# Substitutions in a minibinder against methionine–tRNA ligase

Methionine–tRNA ligase attaches methionine to its tRNA, and the target sequence here may represent one domain of it. The site comprised several strands and neighbouring loops, which an 86-residue minibinder approached mainly through helices 2 and 3.

Target sequence: MPEEASYKDFKKLDIRIGTIKICEKVEGSDKLYRLKVDCGEDELRQILSSLVDYYSAEELVGKVIPVIVNLKPAKIFGEMSYGMLLAAEIDDKCVLLTTDKPIENGAKIT

Starting binder: GKYSEEDRKILREFIEKAKKAKDADEVKEIAMEFYDVVKEKGSKELKKEGKAVFNPFTDEYIASRGNEEKLKKNAEILIKNLEKLQ

This is the structural model for those sequences.
Amino acid sequence: MPEEASYKDFKKLDIRIGTIKICEKVEGSDKLYRLKVDCGEDELRQILSSLVDYYSAEELVGKVIPVIVNLKPAKIFGEMSYGMLLAAEIDDKCVLLTTDKPIENGAKIT
Amino acid sequence: GKYSEEDRKILREFIEKAKKAKDADEVKEIAMEFYDVVKEKGSKELKKEGKAVFNPFTDEYIASRGNEEKLKKNAEILIKNLEKLQ
């Protein structure tokens, strides 16, 4: 049974708008892409994401998406992941979220 | 079988750790440590078969996206697959 979250719990997450700049398959994985995401930072943010079954790399490059940027870094297939994309899932569907109107990379989600 | 004494010690250690893990996040950390240890100390045979167990576990862990039922099933599969290597 999920507990109710407080506003303080929500504020622990730092969620920013980013644009996917590079998308490549991860060696050894059947499901993961390596993404390089422009979150308005000095360097692109590397994120590993399980999207191979749902999107081609061509579809992903240029997508504007929300990114949780303050997750604890994870080592996956010998590579580091520094965040997480948000997606909606139901049954066998996994669909990314995007912005309704143009907004700069790095914009904070509240 | 094919495995050295050190290989068997590695497998036994990590199977025991995984069985004692309190949740799926701990199982994932144990699986990562197992893979690192096998890359450094495992025989050629254990590196190959260890990868064949580790890679699908990691894919399913990430693909589960925190779903508790899927995470628990994936952890059980990891343990059973490691036991099959013994």

All structures and changes in binding described here are computed predictions, not experimental observations. Each step altered the best design so far, called the parent, and was compared with it.

## 1. N55W, A63R and R65N

Together, N55W, A63R and R65N were predicted to be deleterious, and the variant could not be placed reliably. In the parent, N55 had hydrogen-bonded to the target's G28 backbone, and R65 had formed a salt bridge with target E89. Neutral asparagine could not preserve that charge pair, which may have contributed.

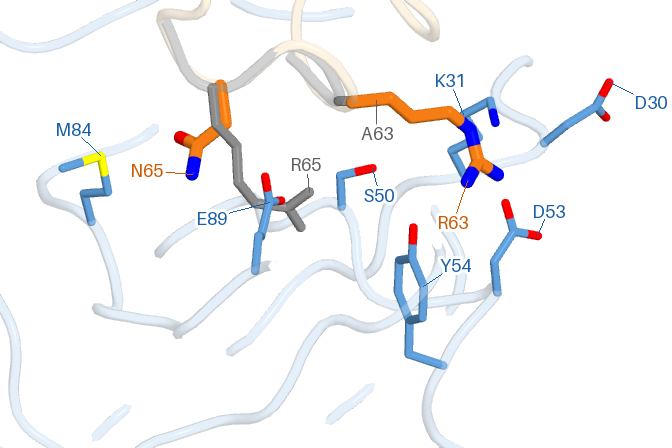
R65N and A63R on the parent's pose near target K31, S50 and E89, with old side chains gray, new ones orange and target residues blue. Dashes in these pictures mark polar contacts in a single prediction; a bond that most other predictions lack is treated as absent in the text.

## 2. D59S and A63I

The pair D59S and A63I was also predicted to be deleterious, leaving the binding mode uncertain. D59 had hydrogen-bonded to target S29 and rested against K31 and F77. Serine, shorter and uncharged, may have filled that space poorly.

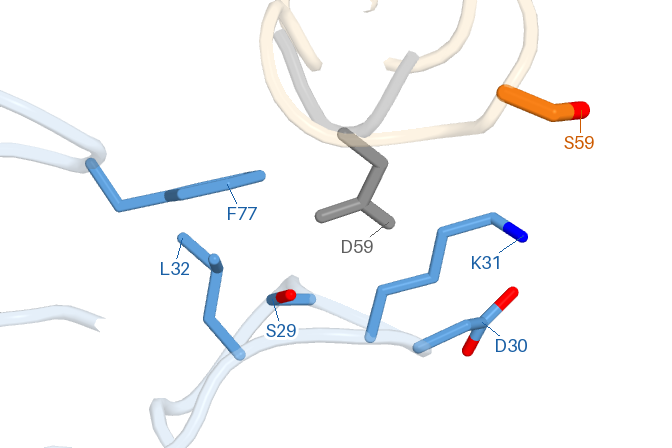
D59S on the parent's pose, near target S29, K31 and F77.

## 3. K28F and D59E

K28F with D59E was predicted to be strongly beneficial. K28 had made no lasting contact, whereas F28 lay against the target's hydrophobic A74 and I76. E59 kept the hydrogen bond to target S29, reached L32 and no longer sat beside the like-charged D30.

The binder shifted, bringing its Y35 onto target K75 while giving up backbone hydrogen bonds to target G28 and S50. Added hydrophobic burial and reduced repulsion could both have helped. This variant became the parent.

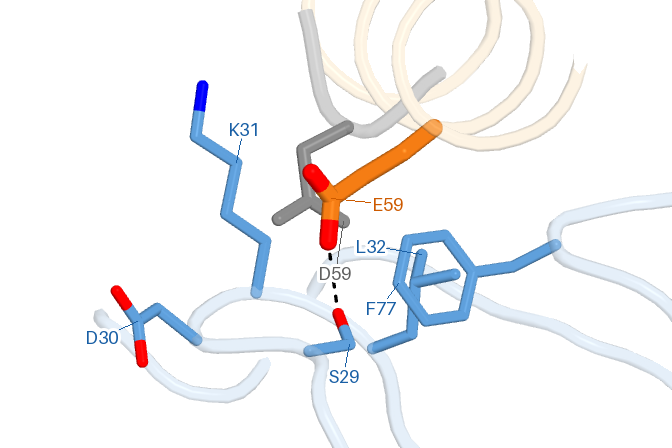
D59E with target S29, D30, K31, L32 and F77.

## 4. F54H and P56A

A beneficial effect was predicted for F54H and P56A, and both were kept. F54 had only grazed target K75. Histidine, whose ring is polar, lay against K75 and F77 and hydrogen-bonded to the target's G78 backbone. A56 made no stable contact, though removing proline may have eased helix 3. Binder D36 also gained a salt bridge to target K75.

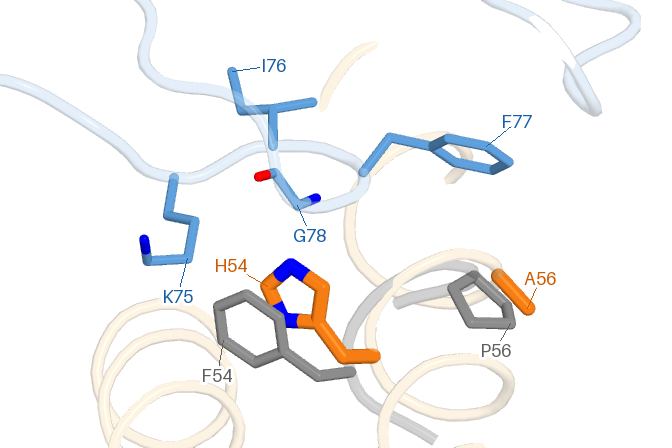
F54H and P56A beside target K75, F77 and G78.

## 5. D36E and A63V

D36E and A63V were predicted to be deleterious in combination. E36 preserved the salt bridge to target K75, and V63 gained contact with K31. However, binder H54 lost its hold on target F77 and G78, and binder K39 came near the like-charged K75, probably outweighing the gain.

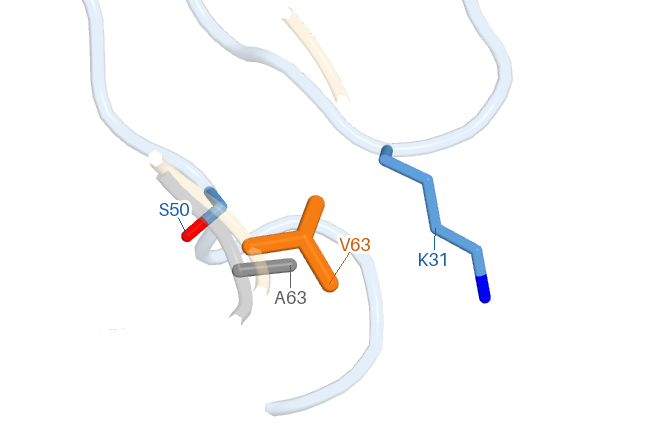
A63V with target K31 and S50.

## 6. F28M and E59W

The prediction for F28M with E59W was strongly deleterious, and no dependable pose emerged. Methionine replaced the ring that had covered target A74 and I76, while bulky tryptophan replaced the carboxylate bonded to target S29. Either change could have unsettled the interface.

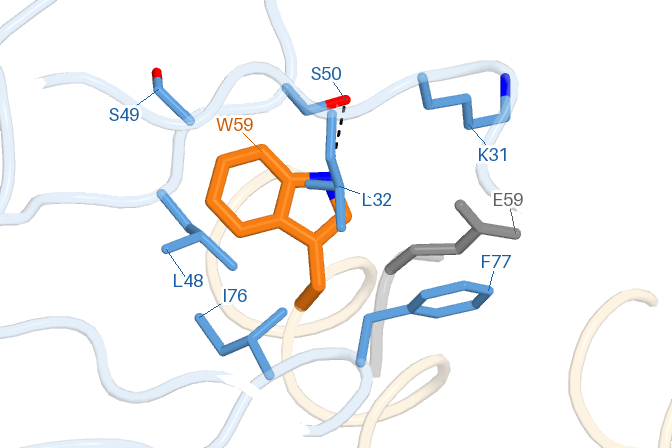
E59W among target K31, L32, I76 and F77.

## 7. F28Y and R65H

F28Y and R65H were together predicted to be strongly deleterious. H65 traded arginine's contact with target M84 for contacts with E89 and C94, including a hydrogen bond to E89. Y28, however, left target I76 and only brushed A74 and K75, while binder H54 lost target F77. Tyrosine's hydroxyl may have suited the hydrophobic patch poorly.

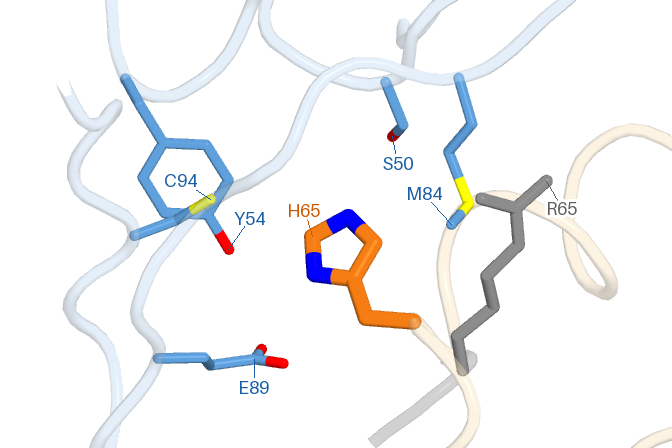
R65H near target M84, E89 and C94.

## 8. E59R and E60R

Introducing E59R and E60R was predicted to be strongly deleterious, with no credible placement of the binder. E59 had lain against target K31, and E60 had formed a salt bridge with it. Reversing both charges probably turned attraction into repulsion.

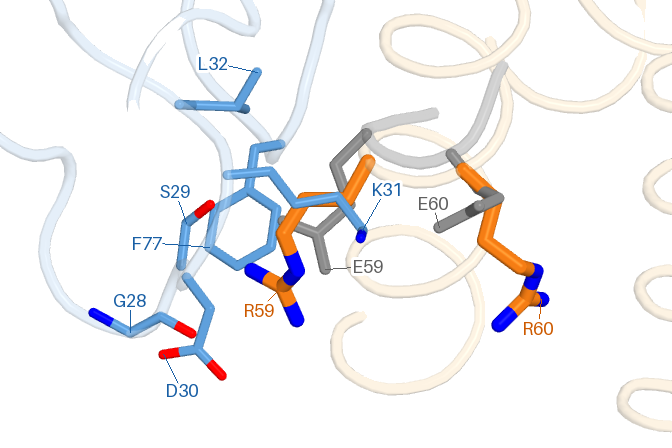
E59R and E60R on the parent's pose, near target S29, D30 and K31.

## 9. N55D and I62S

N55D plus I62S had a strongly deleterious predicted effect. D55 kept asparagine's contacts with target F77 and G78. I62 had nestled among target L32, S50 and I76, whereas serine hydrogen-bonded to S50 but lost L32. Binder F28 also slipped off target I76. The new hydrogen bond apparently could not compensate for the lost hydrophobic contact.

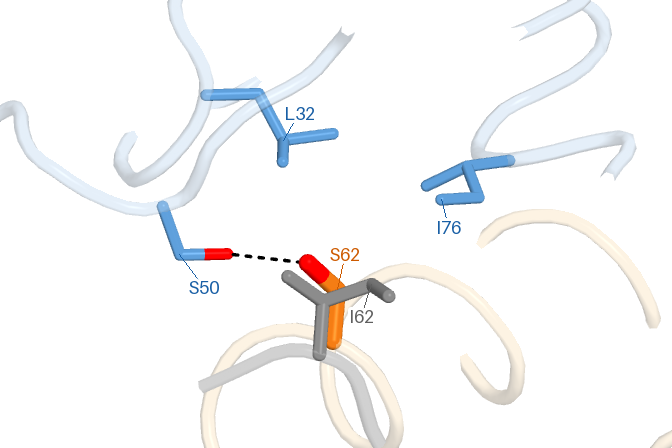
I62S with target L32, S50 and I76.

## 10. M32F and Y35H

Combining M32F with Y35H was predicted to be strongly deleterious and left the pose unresolved. M32 had touched target A74 and K75, and Y35 had covered target K75 and G78. A rigid ring at 32 or a smaller one at 35 may have spoiled that fit.

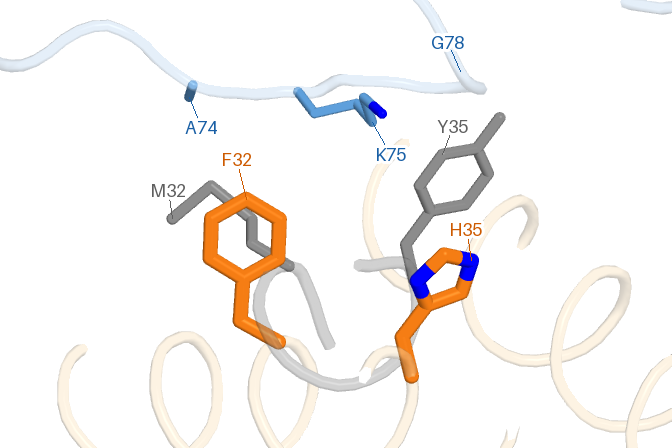
M32F and Y35H beside target A74, K75 and G78.

## 11. M32E, F34L and L78F

M32E, F34L and L78F were jointly predicted to be beneficial and passed into the parent. Unlike methionine, E32 hydrogen-bonded to the backbone of target K75, still resting against that residue but no longer against A74. Binder R65 regained its bond to the target's S50 backbone, while N55 lost its bond to target G78.

Binder positions 34 and 78 made no persistent target contact before or after. They may have acted through the binder's fold, so E32 cannot take sole credit.

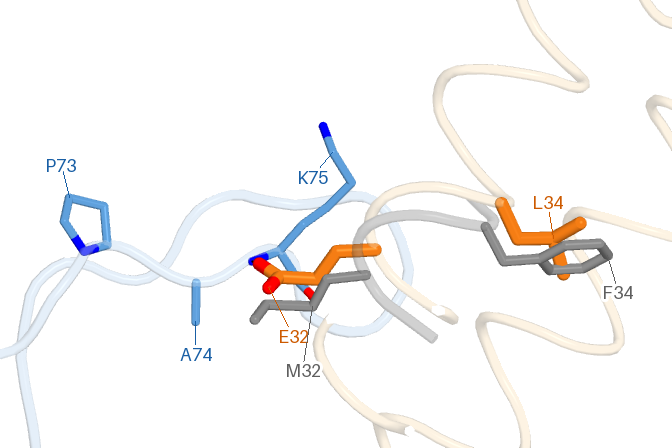
M32E and F34L, with target P73, A74 and K75.

## 12. F28N and E32Q

F28N with E32Q was predicted to be strongly deleterious. N28 gave up the ring's contacts with target A74 and I76 and bonded to the K75 backbone, while Q32 bonded to the F77 backbone instead. The pose shifted, and binder Y35 and H54 both left target K75. Polar bonds seemed a poor replacement for aromatic packing.

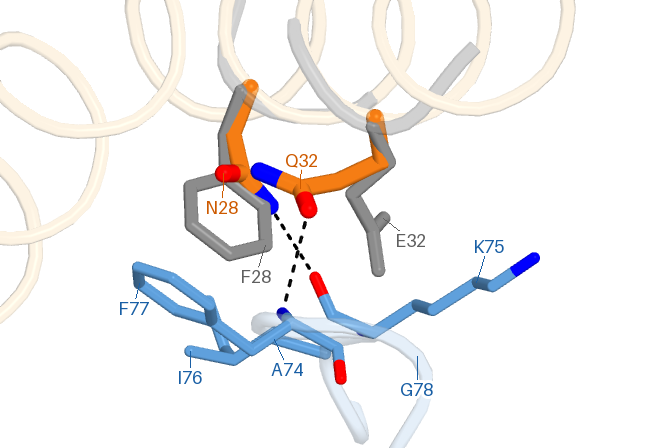
E32Q and F28N near target A74, K75, I76 and F77, with the old binder laid onto the new pose.

## 13. D36N and I62A

A deleterious effect was predicted for D36N and I62A. Neutral N36 lost the salt bridge to target K75, and binder E32 also disengaged from it. Alanine still touched target I76 but not L32 or S50, suggesting, as serine had, that position 62 needed more bulk.

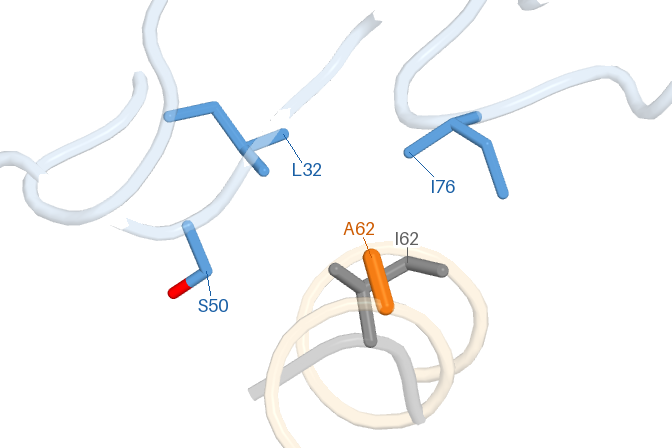
I62A with target L32, S50 and I76.

## 14. E59K and E60Q

E59K and E60Q were predicted to be strongly deleterious as a pair, and the complex could not be modelled with confidence. Both acids beside target K31 were gone, and the incoming lysine probably repelled it.

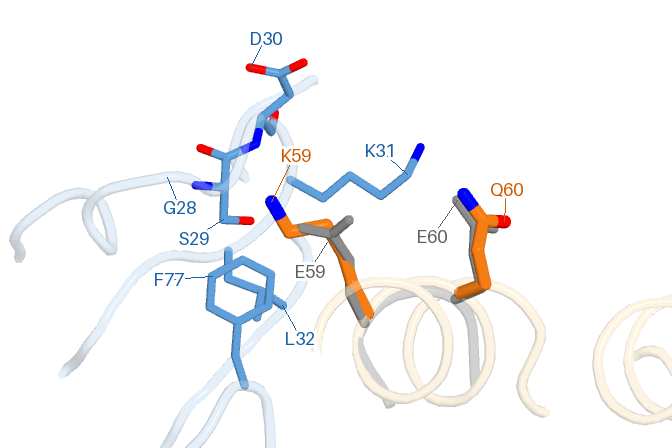
E59K and E60Q on the parent's pose, near target S29, K31 and F77.

## 15. D36N and E59R

For D36N with E59R, the prediction was strongly deleterious, again without a trustworthy pose. The substitutions removed acids facing target K75 and K31, respectively. Keeping binder E60 was evidently not enough to offset them.

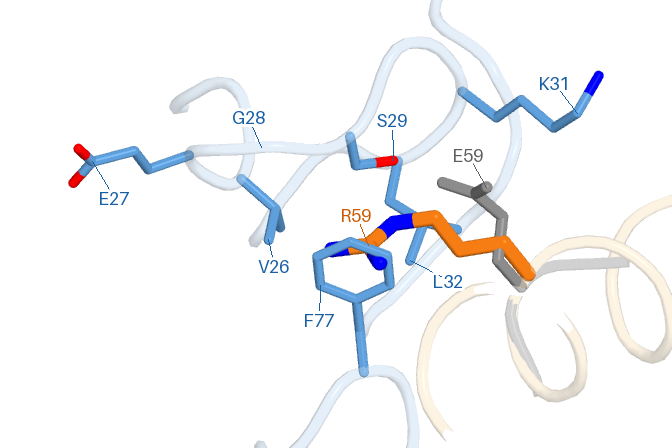
E59R on the parent's pose, near target S29, K31, L32 and F77.

## 16. D36Q and T58M

D36Q and T58M together were predicted to be strongly deleterious. Q36 lost the salt bridge to target K75. T58 had touched target I76 and hydrogen-bonded to the F77 backbone, whereas methionine reached A74 and I76 but lost that bond. Binder F28 left target I76, perhaps crowded out, and binder E32 left K75. A new salt bridge from binder E29 to target K72 did not make up the difference.

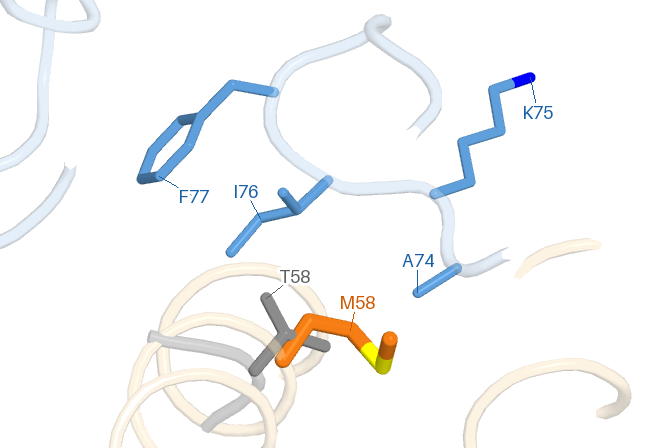
T58M with target A74, K75, I76 and F77.

## 17. H54W, N55S and E59L

The combination of H54W, N55S and E59L was predicted to be strongly deleterious and gave no convincing pose. All three original residues had touched target F77. Leucine could not reproduce glutamate's hydrogen bond to target S29, and tryptophan may have been too large for histidine's place beside target G78.

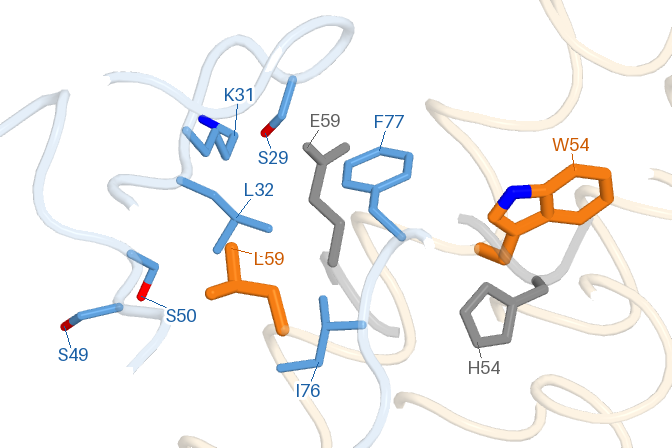
E59L and H54W near target S29, K31, I76 and F77.

## The resulting design

The best design came from step 11 and carried K28F, M32E, F34L, F54H, P56A, D59E and L78F. Its interface was modelled with confidence, and it was predicted to be a large improvement on the start.

Final binder: GKYSEEDRKILREFIEKAKKAKDADEVFEIAEELYDVVKEKGSKELKKEGKAVHNAFTEEYIASRGNEEKLKKNAEIFIKNLEKLQ

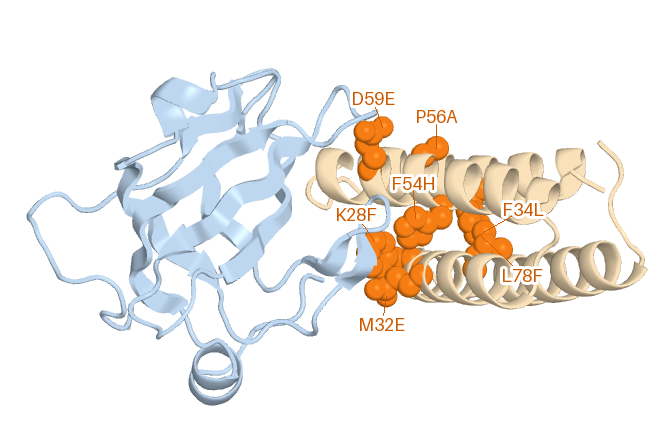
The final complex, with the target pale blue, the binder pale orange and side chains that differ from the start as orange spheres.

## What this target wants from a binder

Every step changed several residues, so preferences at single positions remain inferences. The predictions favored hydrophobic side chains at two places: binder F28 over target A74 and I76, and binder I62 against target L32, S50 and I76.

They also favored acids facing the target's lysines, with binder E32 and D36 at K75, and E59 and E60 at K31. Position 59 appeared especially demanding, as every variant without an acid there lacked a reliable pose.

Around target K75 to G78, the favored design used Y35 and N55 for packing, and H54 and T58 for both packing and backbone hydrogen bonds. Its R65 bonded to the target's S50 backbone and lay against E89 and C94.

The predictions argued against positive charge at binder positions 59 and 60, neutral amides at 36, small residues at 62, anything bulkier than alanine at 63, and trading hydrophobic contact at 28 or 62 for a hydrogen bond.